The target was the phage XkdN-like protein from Bacillota.

Target sequence: MIEKLKLKVPIDINGETVNEIPYDFDVLTAKDKINVGKKFKAAGFTGSVQELDPDYHLFIFAEAVIKADKNITEQDVMRMSMKDTITASSLVRNYFFLDSEEFYRTITSEEESPK

Starting nanobody, numbered sequentially along its chain: QVQLQESGGGLVQAGGSLRLSCAASGRTFSRLVMGWYRQAPGKERELVATIGRFGKARYADSVRGRFTIARDNAKNTVYLQMNSLNPEDTAVYYCNAKRFDPETLRYKSYWGQGTQVTVSS

The predicted pose of the binder on its target:
Amino acid sequence: MIEKLKLKVPIDINGETVNEIPYDFDVLTAKDKINVGKKFKAAGFTGSVQELDPDYHLFIFAEAVIKADKNITEQDVMRMSMKDTITASSLVRNYFFLDSEEFYRTITSEEESPK
Amino acid sequence: QVQLQESGGGLVQAGGSLRLSCAASGRTFSRLVMGWYRQAPGKERELVATIGRFGKARYADSVRGRFTIARDNAKNTVYLQMNSLNPEDTAVYYCNAKRFDPETLRYKSYWGQGTQVTVSS
């Protein structure tokens, strides 16, 4: 499903200023994960645990953007502000890594009551 | 905005079974972490079961082996199959949905109105 990230800081893509960017997590495959991992290592991220690294999550987000709109490049995504980058990394972490036992228990301990 | 509607509560004798259902509104059901909570009179609301987006279930110790949570993303519905019920399972059962909010970077909970389950001896 294509979803949109509302940008806190607009960016220029293909000569237009945009305030949202499309992404699709559902079309990512195991092959995509492997290829993103290779790009991540080639960019110099060789000493990290990928599943915990917000920079790896940002590379996955960029792949999800490219899958949603072929006219957007990885470099376009990397021009996002720091605020929007933090949000993008958090979206990936919460979509793909929510079921980790430790993370899920931490999230559920902050429960709100309806009454 | 998520709206939740529980059904399937009622009165049942000890040792019996009930199946609770929770229908969720909205286009993003597959993004939600779903769960069941319960609150007995005079007690705090407690977690019963949760099910993640990819189907991994977790249970409170008091219900493990007796209750089963399942989700049907095509029907936007989560179920709680309750077997071997005892009077201590008597409570109002609440459906809960959690959605990650990218504006706050926190989870937001949505609650149903609850369905009464009463287990008689």

All structures and outcomes here were predicted by computer, and none was tested in the laboratory.

## Mutant 1: K98R, F100L

With K98R and F100L in CDR3, the nanobody was predicted to associate less readily than the starting design. K98 had formed a salt bridge with target E111, and the F100 ring had rested against target helix residues S90, L91 and N94. The mutant could not be placed reliably, so its contacts were unknown, and neither mutation was kept.

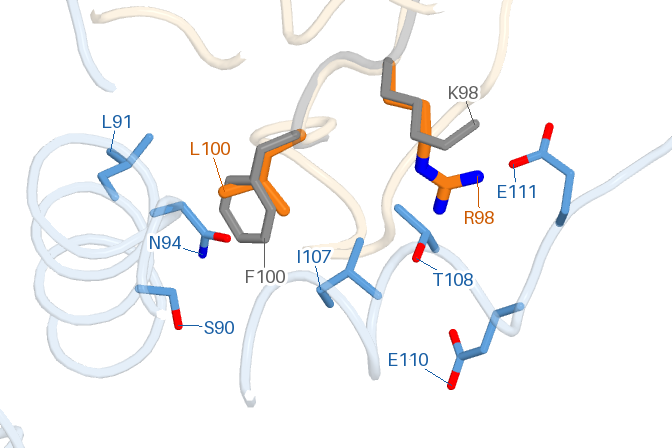
K98R and F100L laid onto the earlier pose, with old side chains gray, new ones orange, and target residues including L91, N94 and E111 blue. Dashes in these pictures mark polar contacts in a single prediction; the text counts only contacts that most of the models share.

## Mutant 2: R58F, K98L

For R58F in CDR2 and K98L in CDR3, the takeaway was that predicted binding deteriorated. R58 and K98 had paired with target E101 and E111 respectively, salt bridges that neutral side chains cannot make. No trustworthy pose emerged to show what replaced them, and the starting design stayed.

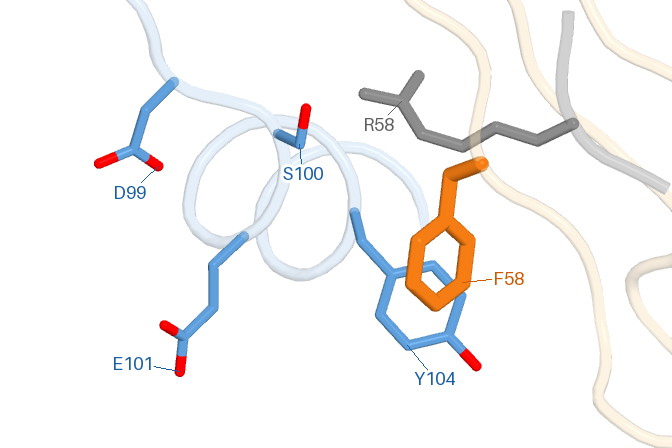
R58F beside target D99, S100, E101 and Y104.

## Mutant 3: G52H, F100T

Under G52H in CDR2 and F100T in CDR3, the modelled interaction was disfavoured. G52 had only grazed target D99, while F100 had covered a helix surface that the small, polar threonine might cover poorly. The new pose was too uncertain to confirm this, and both mutations were dropped.

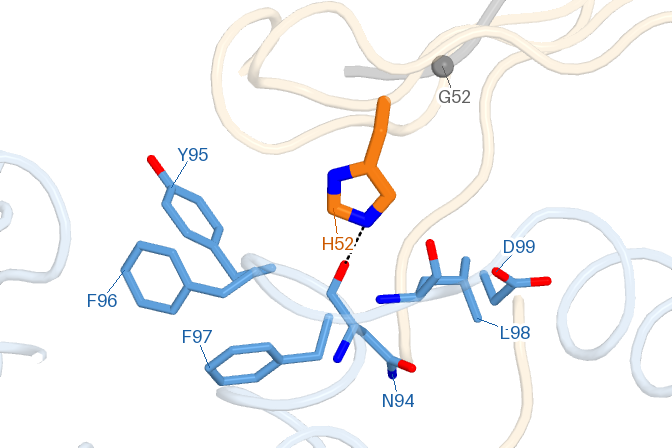
G52H beside the target stretch from N94 to D99.

## Mutant 4: S30R, V33I, R58F

Set against the starting design, the mutant with S30R and V33I in CDR1 and R58F in CDR2 was a stronger predicted binder. Where S30 had lacked a steady partner, the longer, positive R30 formed a salt bridge with target D26. Position 33 moved from target Y104 to F103, and position 58 traded polar bonds to target D99 and E101 for hydrophobic packing against Y104 and I107. No mutation could be credited alone, and all three were carried forward.

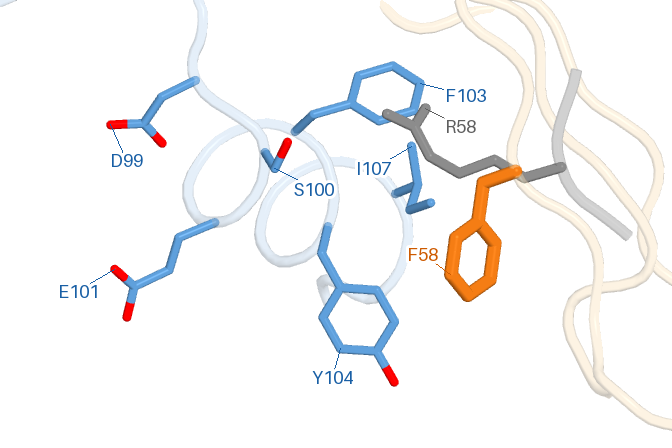
R58F among target D99, E101, Y104 and I107.

## Mutant 5: R30S, F58Y, K98L

The mutant carrying R30S, F58Y and K98L, one in each CDR, was expected to associate less readily than the best design so far. Serine gave up the salt bridge to target D26. The more polar Y58 lay against target E101 instead of Y104 and I107, while position 98 shifted from target T106 and I107 to Y104 and I107. These effects could not be separated, and none of the mutations was retained.

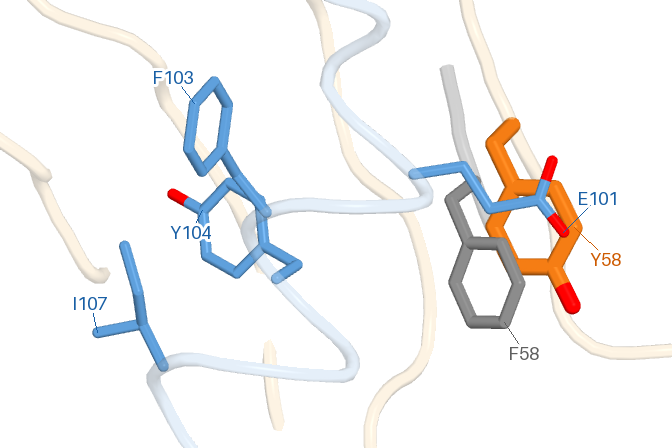
F58Y with target E101, F103, Y104 and I107.

## Mutant 6: F54L, Y107E

The result for F54L in CDR2 and Y107E in CDR3 was a sharp fall in predicted binding. F54 had sat against target Y95 and F96, and binder Y107 had both hydrogen-bonded to and leaned on target N94. Losing these aromatic rings plausibly mattered, though no dependable pose was found. The pair was discarded.

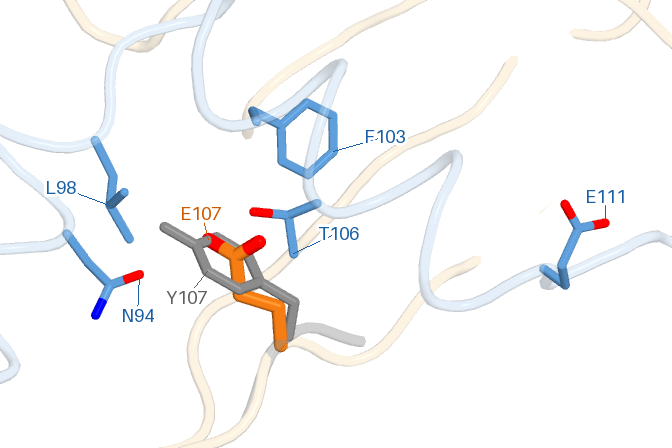
Y107E near target N94, F103 and T106.

## Mutant 7: G52Y, R53M, F100Q

With G52Y and R53M in CDR2 and F100Q in CDR3, the computed interaction was strongly disfavoured. Methionine could not reproduce the hydrogen bond from R53 to the backbone of target N94, and glutamine replaced the ring beside target L91 with a polar amide. The mutant's placement was unresolved, leaving these as possible causes only, and it was set aside.

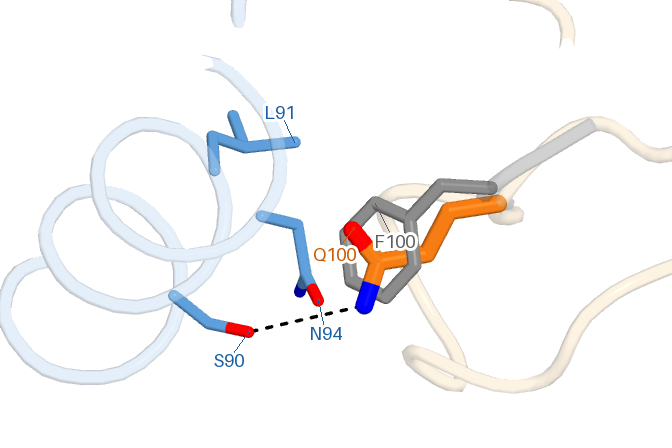
F100Q beside target S90, L91 and N94.

## Mutant 8: R30S, K98L

Compared with the best design so far, the mutant pairing R30S in CDR1 with K98L in CDR3 was a weaker predicted binder. S30 lost the salt bridge to target D26 and merely brushed Y95, while L98 kept contact with target I107 but not T106. The pair was thus unfavourable even without F58Y, and it was not adopted.

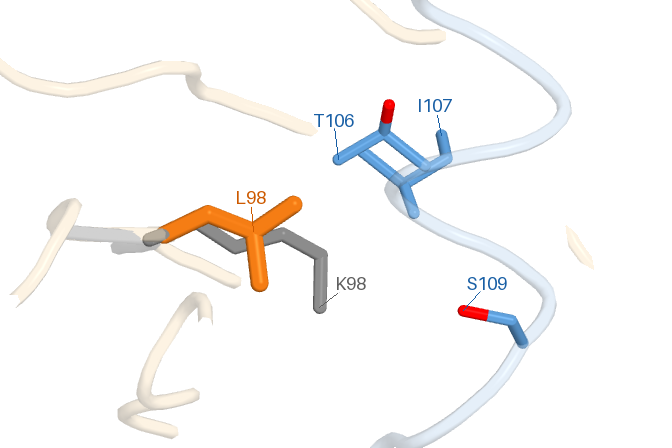
K98L near target T106, I107 and S109.

## Mutant 9: T28V, R53I

The nanobody bearing T28V in CDR1 and R53I in CDR2 was predicted to associate more readily, and it became the best design so far. Position 28 lost a faint contact with target M1. I53 stayed against target Y95 but lacked arginine's hydrogen bond to the N94 backbone. These losses did not explain the gain, which may have come from a shift in pose that brought binder L47 against target T108 and binder T50 against target Y104.

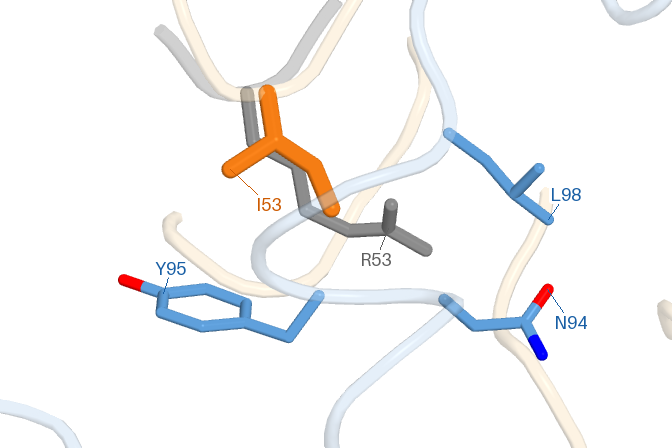
R53I beside target N94, Y95 and L98.

## Mutant 10: R31W, S109Y

For R31W in CDR1 and S109Y in CDR3, the takeaway was much poorer predicted binding. R31 had formed salt bridges with target E3 and D26 and a hydrogen bond with Y95, whereas binder S109 had hardly reached target E112. An uncharged tryptophan probably suited that acidic patch badly, but no reliable pose emerged and either mutation could have contributed. Both were dropped.

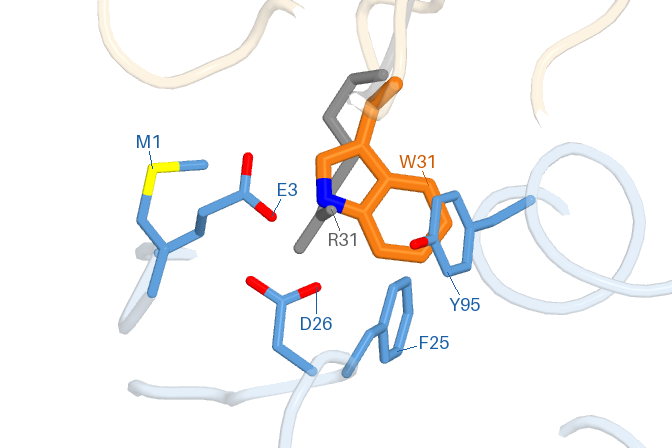
R31W laid onto the earlier pose, near target E3, D26 and Y95.

## Mutant 11: P102I, S109N

Under the CDR3 mutations P102I and S109N, the predicted interaction was heavily disfavoured. P102 had rested against target L91, and its rigid ring may also have shaped the loop, while binder S109 had made only marginal contact. Without a settled pose the cause remained open, and neither mutation was kept.

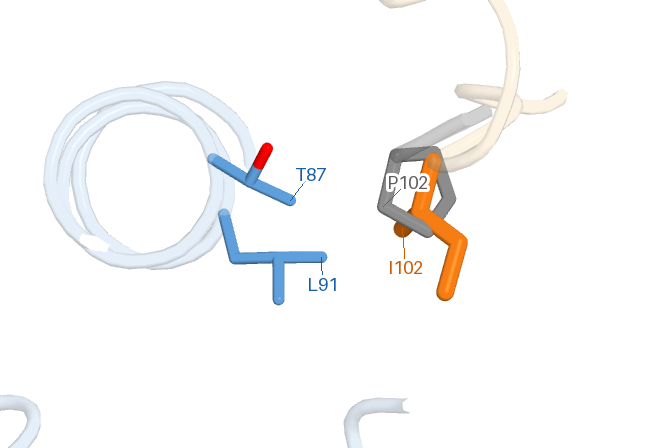
P102I beside target T87 and L91.

## Mutant 12: V28T, G52F

Set against the best design so far, the mutant with V28T in CDR1 and G52F in CDR2 was a stronger predicted binder. The restored T28 just skimmed target M1. Glycine, lacking a side chain, had scarcely met target Y104, whereas F52 nestled against target L98, S100 and F103, suggesting that it filled available space. The salt bridge from R30 to target D26 also reappeared, and both mutations were carried forward.

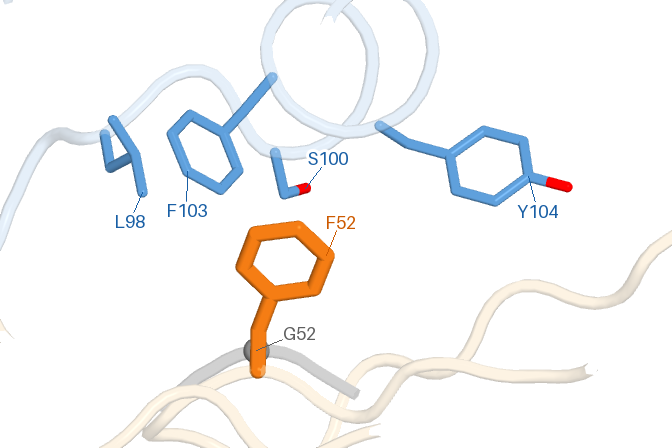
G52F among target L98, S100, F103 and Y104.

## Mutant 13: F54K, N96I

With F54K in CDR2 and N96I in CDR3, the nanobody was expected to associate far less readily. The charged K54 made only glancing contact with target Y95 and F96, where phenylalanine had packed, and R31 lost its hydrogen bond to target Y95. Binder position 96 had little or no target contact in either form, so lost aromatic packing seemed the likelier cause, although it was not isolated. The mutant was discarded.

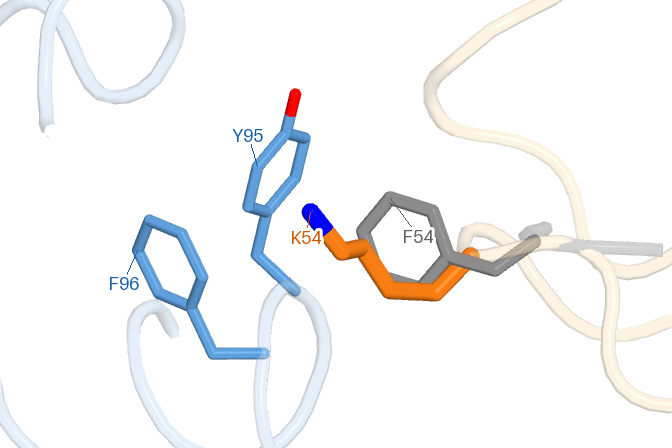
F54K beside target Y95 and F96.

## Mutant 14: F58M, L105V

The upshot of F58M in CDR2 and L105V in CDR3 was that modelled binding deteriorated greatly. M58 still met target E101 and Y104 but no longer S100, and the shorter V105 left target T87 and only grazed S90. Other contacts also vanished, including a salt bridge from binder E103 to target K8, so the smaller side chains may have loosened the wider interface. Neither was retained.

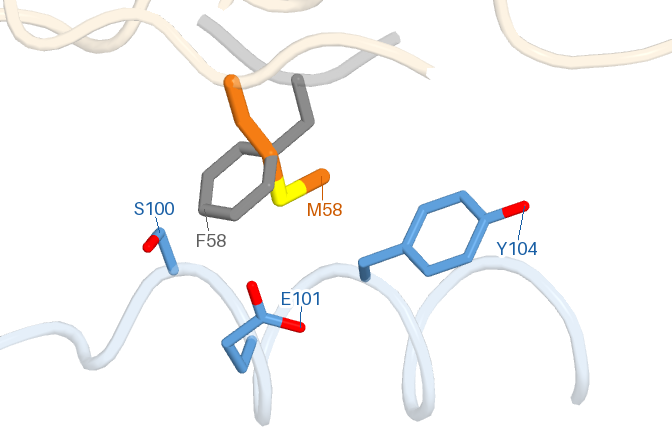
F58M with target S100, E101 and Y104.

## Mutant 15: I53R, K98L

Under I53R in CDR2 and K98L in CDR3, the predicted interaction was favoured, and both mutations were adopted. R53 recovered its hydrogen bond to the backbone of target N94. Position 98 gave up target F103 and a salt bridge with E112, and settled against Y104 and I107. Binder I33 and Y37 also gained contact with target Y104. K98L had earlier appeared only in poorer mutants, so either its value depended on its surroundings or the accompanying mutations decided the outcomes.

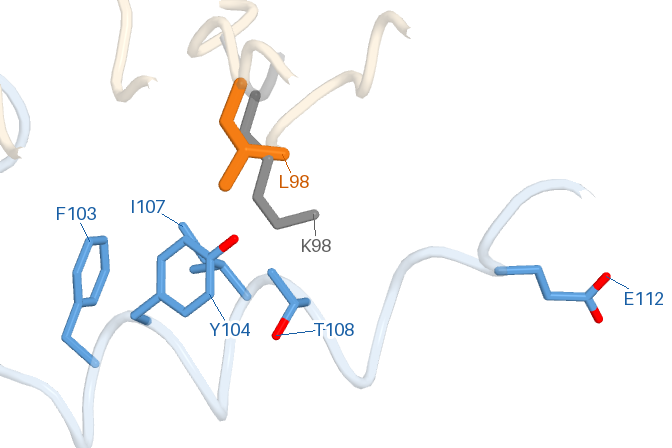
K98L among target F103, Y104, I107 and E112.

## Mutant 16: F54S, P102W

Next to the best design so far, the mutant with F54S in CDR2 and P102W in CDR3 was a far weaker predicted binder. Serine removed the ring that had met target Y95 and F96, and tryptophan may have been too bulky for proline's place beside target L91. No credible pose was available to check either idea, and both mutations were dropped.

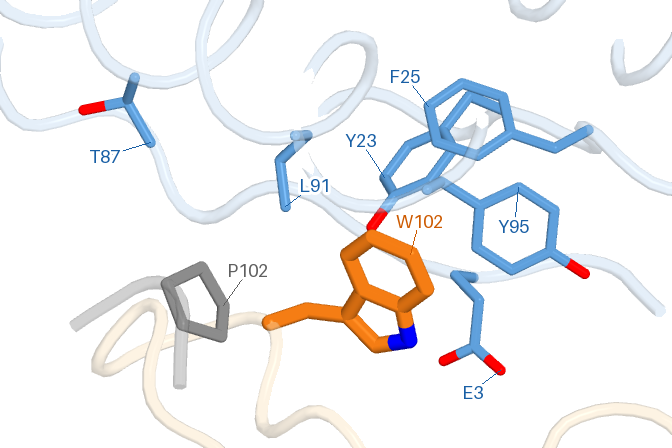
P102W near target F25, T87, L91 and Y95.

## What the predictions favoured

The best design overall was mutant 15, which had a confidently modelled interface and was predicted to bind far better than the start. Its net mutations were S30R, V33I, G52F, R58F and K98L.

Final sequence: QVQLQESGGGLVQAGGSLRLSCAASGRTFRRLIMGWYRQAPGKERELVATIFRFGKAFYADSVRGRFTIARDNAKNTVYLQMNSLNPEDTAVYYCNALRFDPETLRYKSYWGQGTQVTVSS

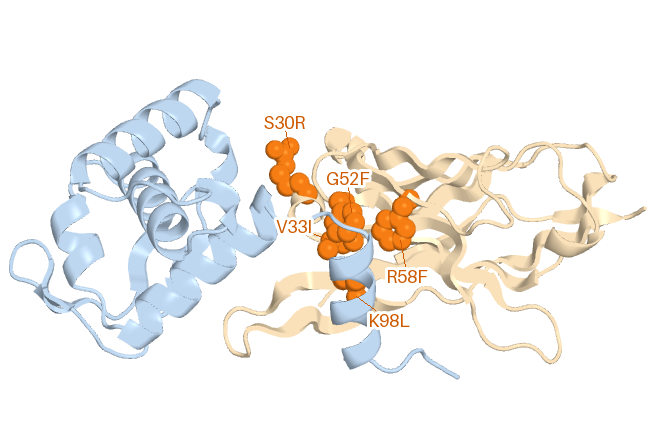
The whole final complex, with the target pale blue, the binder pale orange and side chains that differ from the start as orange spheres.

The predictions favoured positive charge in CDR1, with R30 and R31 facing target D26 and R31 also reaching E3. In CDR2 they favoured aromatic rings: F52 against target L98 and F103, F54 against target Y95 and F96, and F58 against target E101 and Y104. Binder I33, L47 and L98 added hydrophobic packing around target Y104. R53 hydrogen-bonded to the target backbone, although isoleucine had also served at that position.

Along the target helix from T87 to N94, the favoured CDR3 offered nonpolar F100, P102 and L105, with binder Y107 hydrogen-bonding to target N94. Every mutant that replaced one of these, or R31 or F54, fared worse, as did those that exchanged F58 for tyrosine or methionine. Because mutations always came in groups, these lessons remained inferences, but the predictions argued against neutralising the CDR1 arginines or swapping the interface rings for smaller or charged side chains.